The target was the F5/8 type C domain-containing protein from Sphingomonas.

Target sequence: MMLSIVHPIAFTVDQARSSGGAGLANLATPSPREAFAASTANATIVLDLGSAQAIDRVVLGFTTASAADGFAVVPGLDGAAVQGVFGHSYRRPPVLRHGLCVLPAPVVTRYVQLRVTAAAPIRAGVAVVGQAIRSAYEYGSGRPLVDTGRSDRLWSGGFGGEGGAVAGGYAWTMVDLTDELRDRLYAMQLDLGTTGDFLAIEDEAATFGLNERIHWGRFPKLETFERQADGTSKLAMAIGDWA

Starting binder sequence: SEEDWEFQIEFVEGSKEFRKRLKEALEDGELSKEEVKELKKELKQILERYKGAAENEERAQFVKNFLDYAMEELDLEEDPELLEIREKYVKRLQ

Nothing was tested at the bench; all structures and all effects on binding are computed predictions.

## Variant 1: A54S

A54, in the binder's second helix, had no consistent contact with the target. With serine in its place, predicted affinity was essentially unchanged. S54 did not engage the target either, so the added hydroxyl probably had nothing to gain or disturb at the interface. The starting design remained the incumbent, the best design so far.

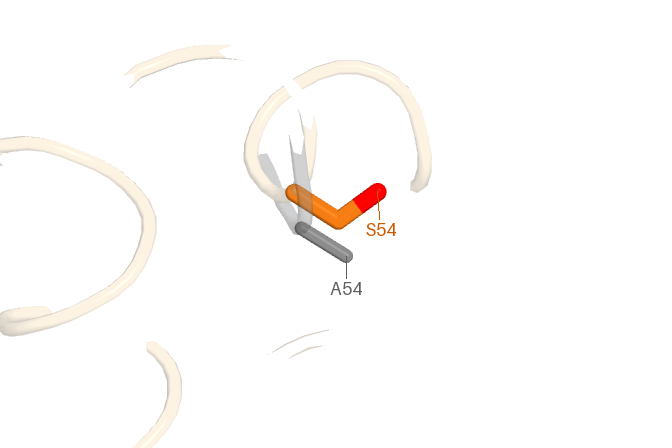
Close-up of A54S, with no target residue near enough to be drawn; close-ups show the old side chain in gray, the new one in orange and target residues in blue. Each close-up shows one of several predicted models, with close polar atoms joined by dashes; only those that persist from model to model count as bonds in the text.

## Variant 2: K16Y

Tyrosine replaced K16, a residue of the binder's first helix with no stable target contact. The calculation disfavored the mutation, and it was dropped. Y16 did rest against A119 in a target loop, so the new contact does not explain the result. Perhaps an alanine offered too little surface to repay replacing a flexible, well-solvated lysine with a bulky ring.

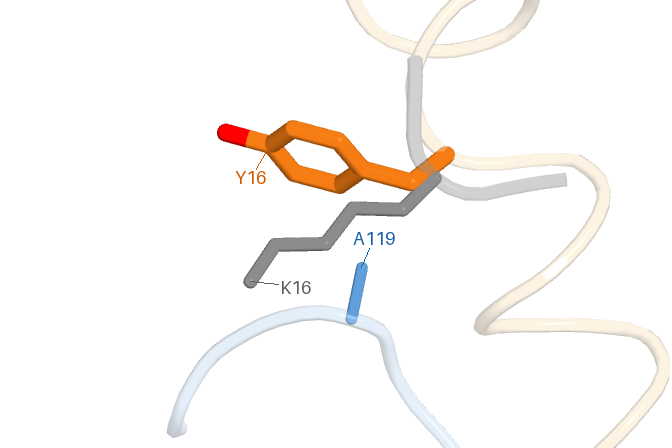
Close-up of K16Y with target residue A119.

## Variant 3: K23E

This mutation reversed the charge of K23, farther along the first helix, which had no lasting contact with the target. Predicted affinity rose, and the variant became the incumbent. E23 lay against the target's loop residue P93, as did binder E27 one turn on. Because P93 follows R92 in the target, an acid may have suited the local charge better than a lysine, although no new salt bridge appeared.

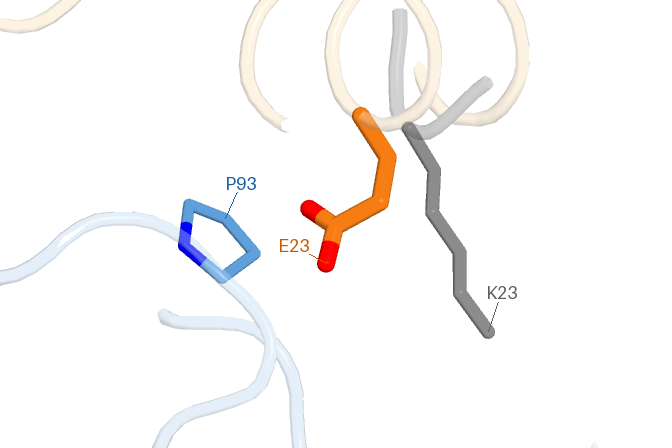
Close-up of K23E with target residue P93.

## Variant 4: E73Q

E73, in the binder's third helix, only grazed target H88. Exchanging it for glutamine gave a predicted loss, and E73 was kept. Q73 brushed H88 just as lightly, while binder E23 lost its contact with P93. Glutamine preserves the size of glutamate but removes its charge, which suggests that negative charge was useful near the target's R92 and R97, even without a close pairing.

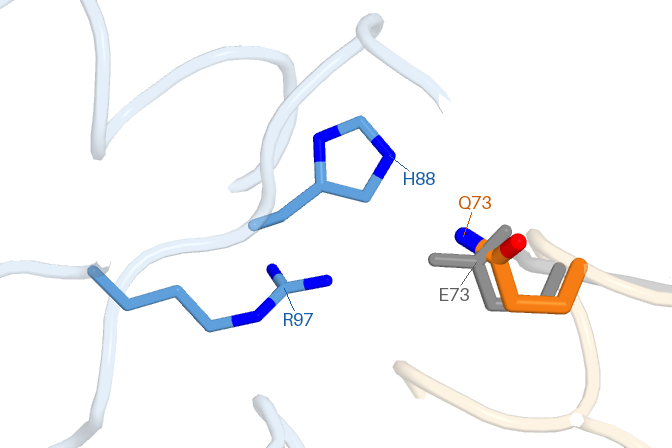
Close-up of E73Q with target residues H88 and R97.

## Variant 5: R19Y

Binder R19, in the first helix, held a target loop by lying against A68, hydrogen bonding to its backbone and forming a salt bridge with D69. The tyrosine variant was predicted to bind more weakly and was set aside. Y19 made nonpolar contact with A67 and A68, but the hydrogen bond and salt bridge were gone. Covering these small alanines apparently could not make up for a guanidinium group that satisfied both the backbone and the neighboring acid.

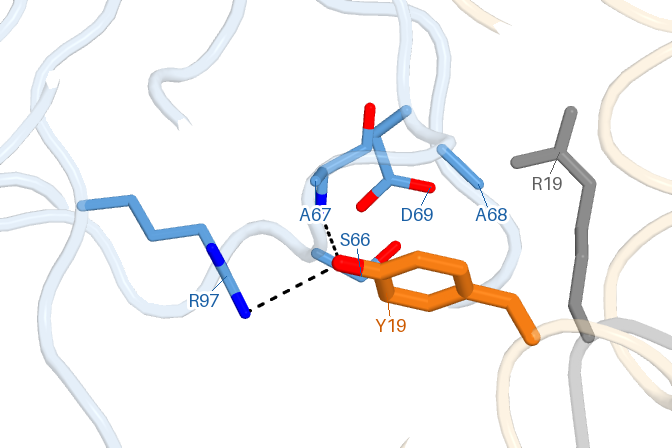
Close-up of R19Y with target residues S66, A67, A68, D69 and R97.

## Variant 6: I9N

I9, in the binder's first helix, sat against the target's strand residues N42 and T117. With asparagine there, predicted affinity fell sharply, and the incumbent stood. The variant could not be placed on the target reliably, so its contacts could not be read. The likely cause was the loss of a shaped nonpolar surface: although N42 and T117 are polar, the isoleucine had met them through packing, and a small amide is costly to take out of water.

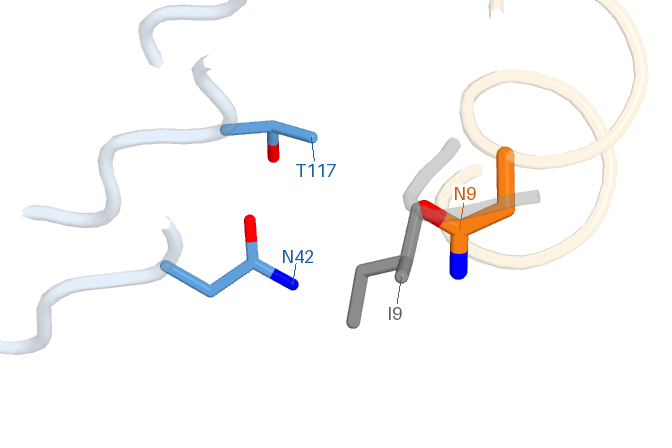
Close-up of I9N with target residues N42 and T117.

## Variant 7: E58Q

Glutamine was substituted for E58, a third-helix residue that leaned on Q83 in a target loop. The calculation rated the two designs about equally, and E58 stayed. Q58 made only glancing contact with A81 and Q83, while binder F62 picked up a contact with Q83. Facing an uncharged partner, this position seemed to have little need for its charge.

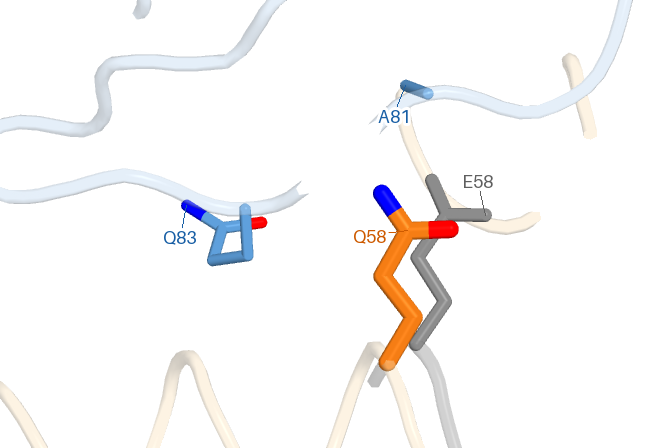
Close-up of E58Q with target residues A81 and Q83.

## Variant 8: V12L

V12, in the binder's first helix, nestled against target T117, A118 and A119, where a strand runs into a loop. Enlarging it to leucine produced a large predicted loss, so valine was retained. L12 still touched T117 and A118, but not A119. Elsewhere, binder R19 lost its hydrogen bond to the A68 backbone and E23 came off P93. Those changes farther along the helix suggest that leucine was too long for the space and shifted the helix on the target.

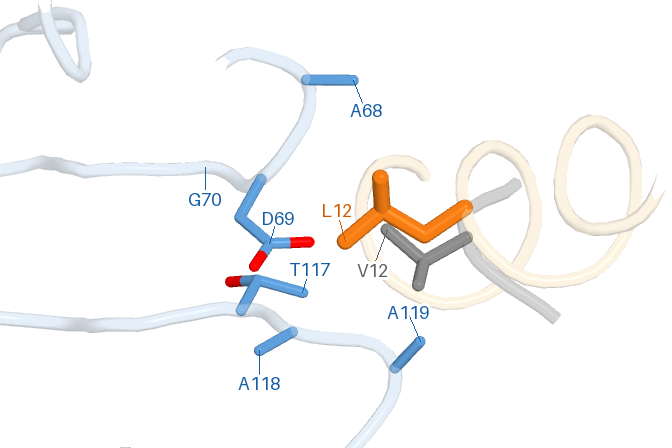
Close-up of V12L with target residues A68, D69, G70, T117, A118 and A119.

## Variant 9: Q61R

Q61, in the binder's third helix, rested against target Q83 and was changed to arginine. The calculation favored this variant, which became the incumbent, carrying K23E/Q61R. R61 itself had no consistent target contact. One turn away, however, binder N65 gave up its hydrogen bond to the backbone of target G84 and its contact with V85, and bonded to the backbone of A67 instead. The benefit may have come from that rearrangement, though the contacts do not show how arginine caused it.

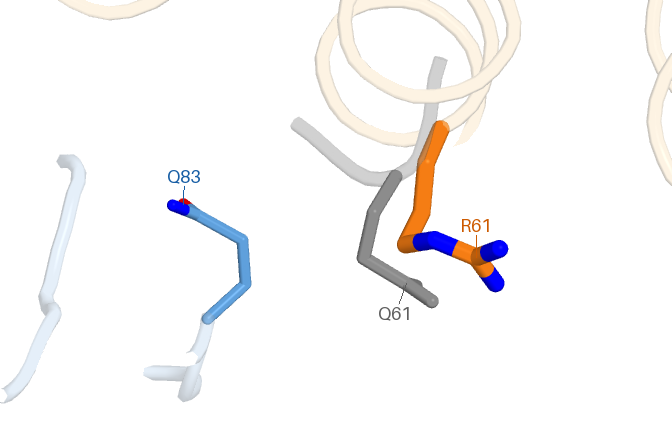
Close-up of Q61R with target residue Q83.

## Variant 10: N65D

Binder N65, now hydrogen bonded to the backbone of target A67, was replaced by aspartate. Predicted affinity fell, and the mutation was discarded. D65 lacked that bond and only skimmed target V85. The two side chains have nearly the same shape, but asparagine can donate a hydrogen bond and charged aspartate cannot, so the site probably called for a donor.

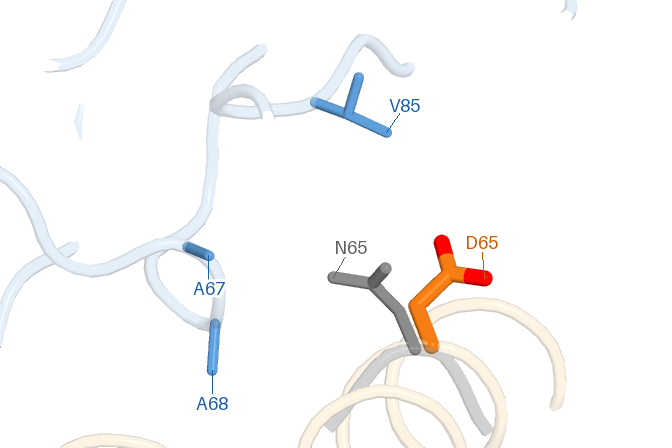
Close-up of N65D with target residues A67, A68 and V85.

## Variant 11: I9V

Binder I9, lying against target N42 and T117, was shortened by one carbon to valine. The result was a predicted loss, and isoleucine stayed. V9 kept the contact with T117 but no longer reached N42. Valine shares the nonpolar, beta-branched character of isoleucine, which may be why it fared less badly than asparagine, but it seemed too short to fill the site.

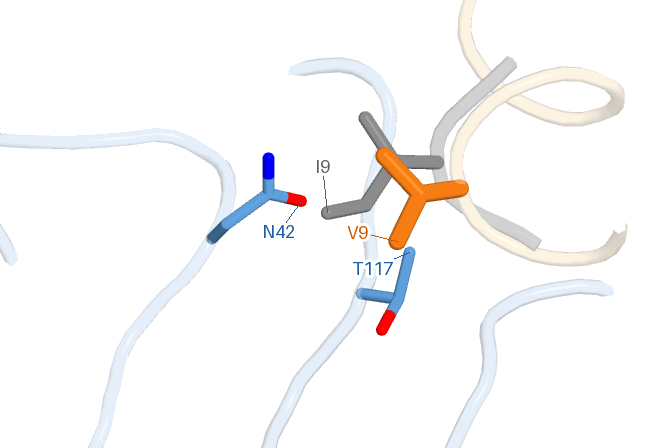
Close-up of I9V with target residues N42 and T117.

## Variant 12: Q8M

Q8, in the binder's first helix, formed a hydrogen bond with target Q83. With methionine at this position, the binder was predicted to bind more tightly, and K23E/Q61R/Q8M became the incumbent. M8 lay against Q83 and the strand residue G70. Binder W5 lost its hydrogen bond to T117 but gained contacts with G70, A72 and V116, while V12 slipped off A119. Glycine leaves its backbone uncovered, and a flexible nonpolar side chain probably suited that flat patch and helped the tryptophan settle beside it.

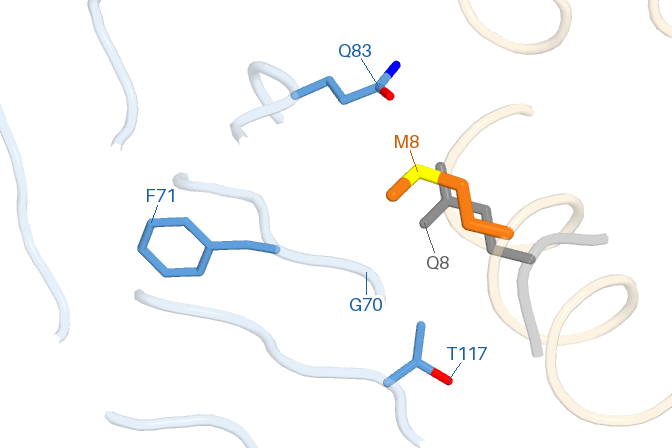
Close-up of Q8M with target residues G70, F71, Q83 and T117.

## Variant 13: I9L

In the new incumbent, binder I9 rested on target T117. Its isomer leucine was strongly disfavored by the calculation and was not adopted. L9 still touched T117, and binder S1 gained a backbone-to-backbone hydrogen bond with target A81, but the hydrogen bonds from binder R19 to the A68 backbone and from E58 to Q83 were lost. Moving the branch one carbon outward may have unseated the helix. Taken with asparagine and valine, this suggested that the position needed the length and shape of isoleucine as well as its hydrophobicity.

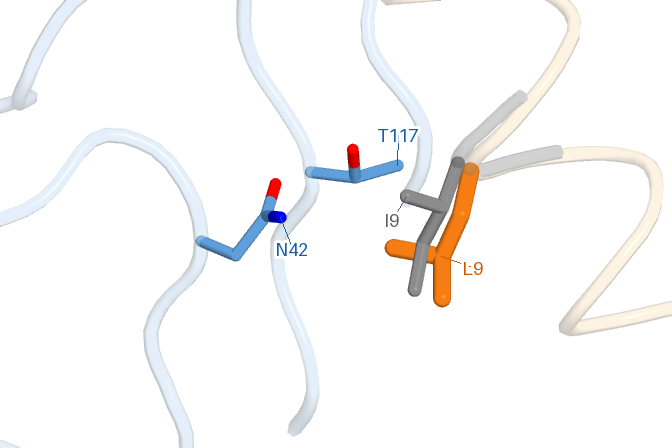
Close-up of I9L with target residues N42 and T117.

## Variant 14: W5E

W5, near the start of the binder's first helix, spread across the target's strand residues G70, A72, R115, V116 and T117. Replacing it with glutamate caused a steep fall in predicted affinity, and the incumbent was unchanged. E5 formed a salt bridge with R115, but binder E2 lost its own bridge to that arginine. Binder M8 also came off G70 and F62 off D69, although V12 regained A119. In effect one salt bridge was traded for another, which probably left nothing to compensate for the broad surface of the indole ring.

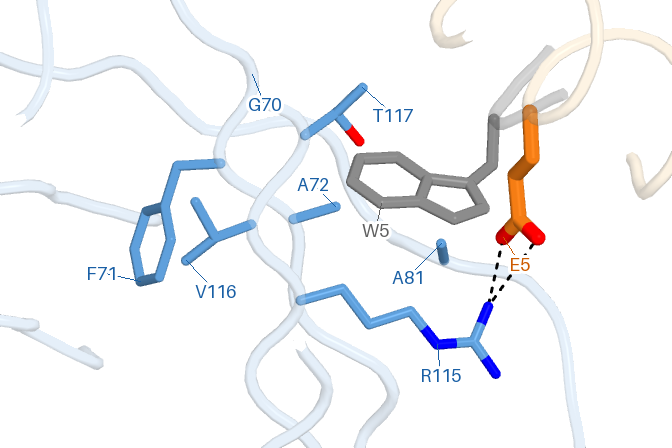
Close-up of W5E with target residues G70, F71, A72, A81, R115, V116 and T117.

## Variant 15: Y69T

Binder Y69, in the third helix, covered the target's loop residues A67, A68 and H88, and was reduced to threonine. Predicted affinity held about level, so the incumbent kept its tyrosine. T69 touched only A68. The ring's extra contacts apparently contributed little, a reminder that the extent of a residue's contacts is an unreliable guide to its importance.

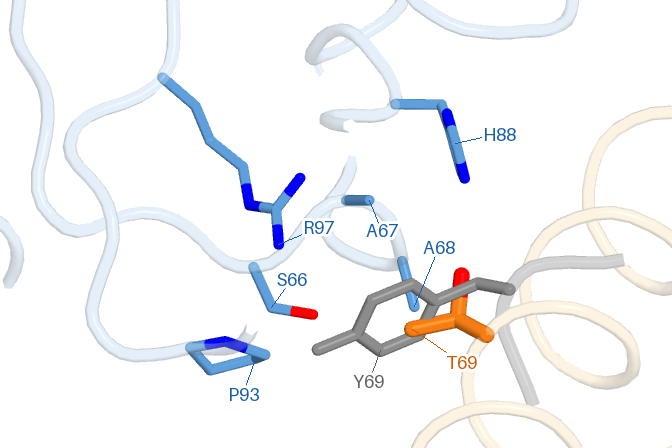
Close-up of Y69T with target residues S66, A67, A68, H88, P93 and R97.

## Variant 16: W5L

Leucine took the place of binder W5, whose ring lay over target G70, A72, R115, V116 and T117. The variant was predicted to bind far more weakly and was rejected. No dependable bound arrangement emerged, leaving no contacts to compare. Since both a charged and an aliphatic replacement brought large predicted losses, the large, flat shape of tryptophan was probably what suited these strands.

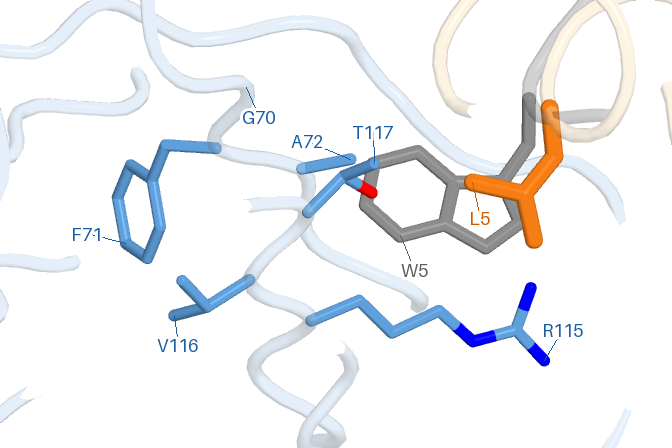
Close-up of W5L with target residues G70, F71, A72, R115, V116 and T117.

## Variant 17: D75N

D75, in a binder loop after the third helix, made only a faint contact with target R92. Neutralizing it to asparagine brought no clear predicted gain or loss, and D75 was kept. N75 had no stable target contact. The aspartate was probably too peripheral for its charge to matter much.

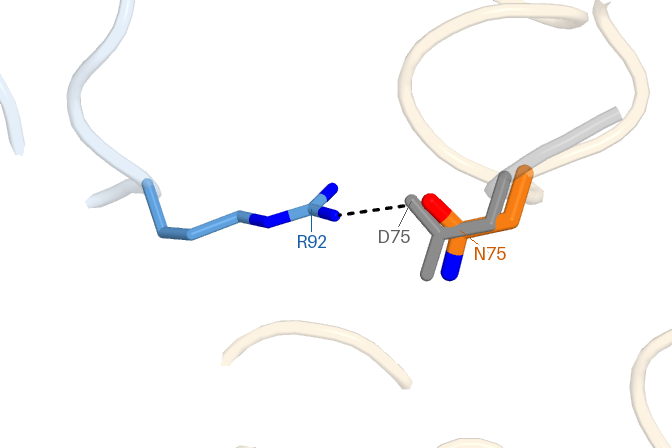
Close-up of D75N with target residue R92.

## The final design and what the target wants

The best design overall carried Q8M/K23E/Q61R. The calculation favored it over the start by a wide margin and modelled its interface with confidence.

Final binder sequence: SEEDWEFMIEFVEGSKEFRKRLEEALEDGELSKEEVKELKKELKQILERYKGAAENEERARFVKNFLDYAMEELDLEEDPELLEIREKYVKRLQ

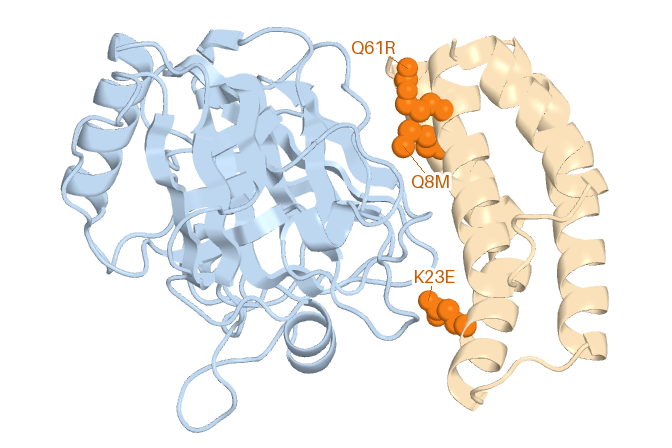
The whole final complex, with the target in pale blue, the binder in pale orange and the side chains that differ from the start as orange spheres.

In the final model, binder R61 lay against target Q83, and L26 rather than E23 touched P93, so the reasons for the predicted gains at positions 23 and 61 remained uncertain.

The predictions favored a binder whose first helix fitted closely against the target's strands and adjoining loop. That meant a broad aromatic tryptophan at binder position 5, over G70, A72 and R115 to T117; a flexible nonpolar methionine at 8, over G70 and Q83; isoleucine at 9, against T117; and a compact valine at 12, against T117 and A118.

Around this core, they favored hydrogen-bond donors facing the target's A67 to D69 loop: arginine at binder position 19, which also paired with D69, and asparagine at 65. Arginine was preferred to glutamine at 61, and glutamate was preferred at both 23 and 73, the latter forming a salt bridge with target R92 in the final model. Binder positions 54, 58, 69 and 75 tolerated the one replacement tried at each.

On these predictions, the changes to avoid were shrinking W5, altering the length, branching or polarity of I9, enlarging V12, placing tyrosine at 16 or 19, putting an acid at 65 and neutralizing E73.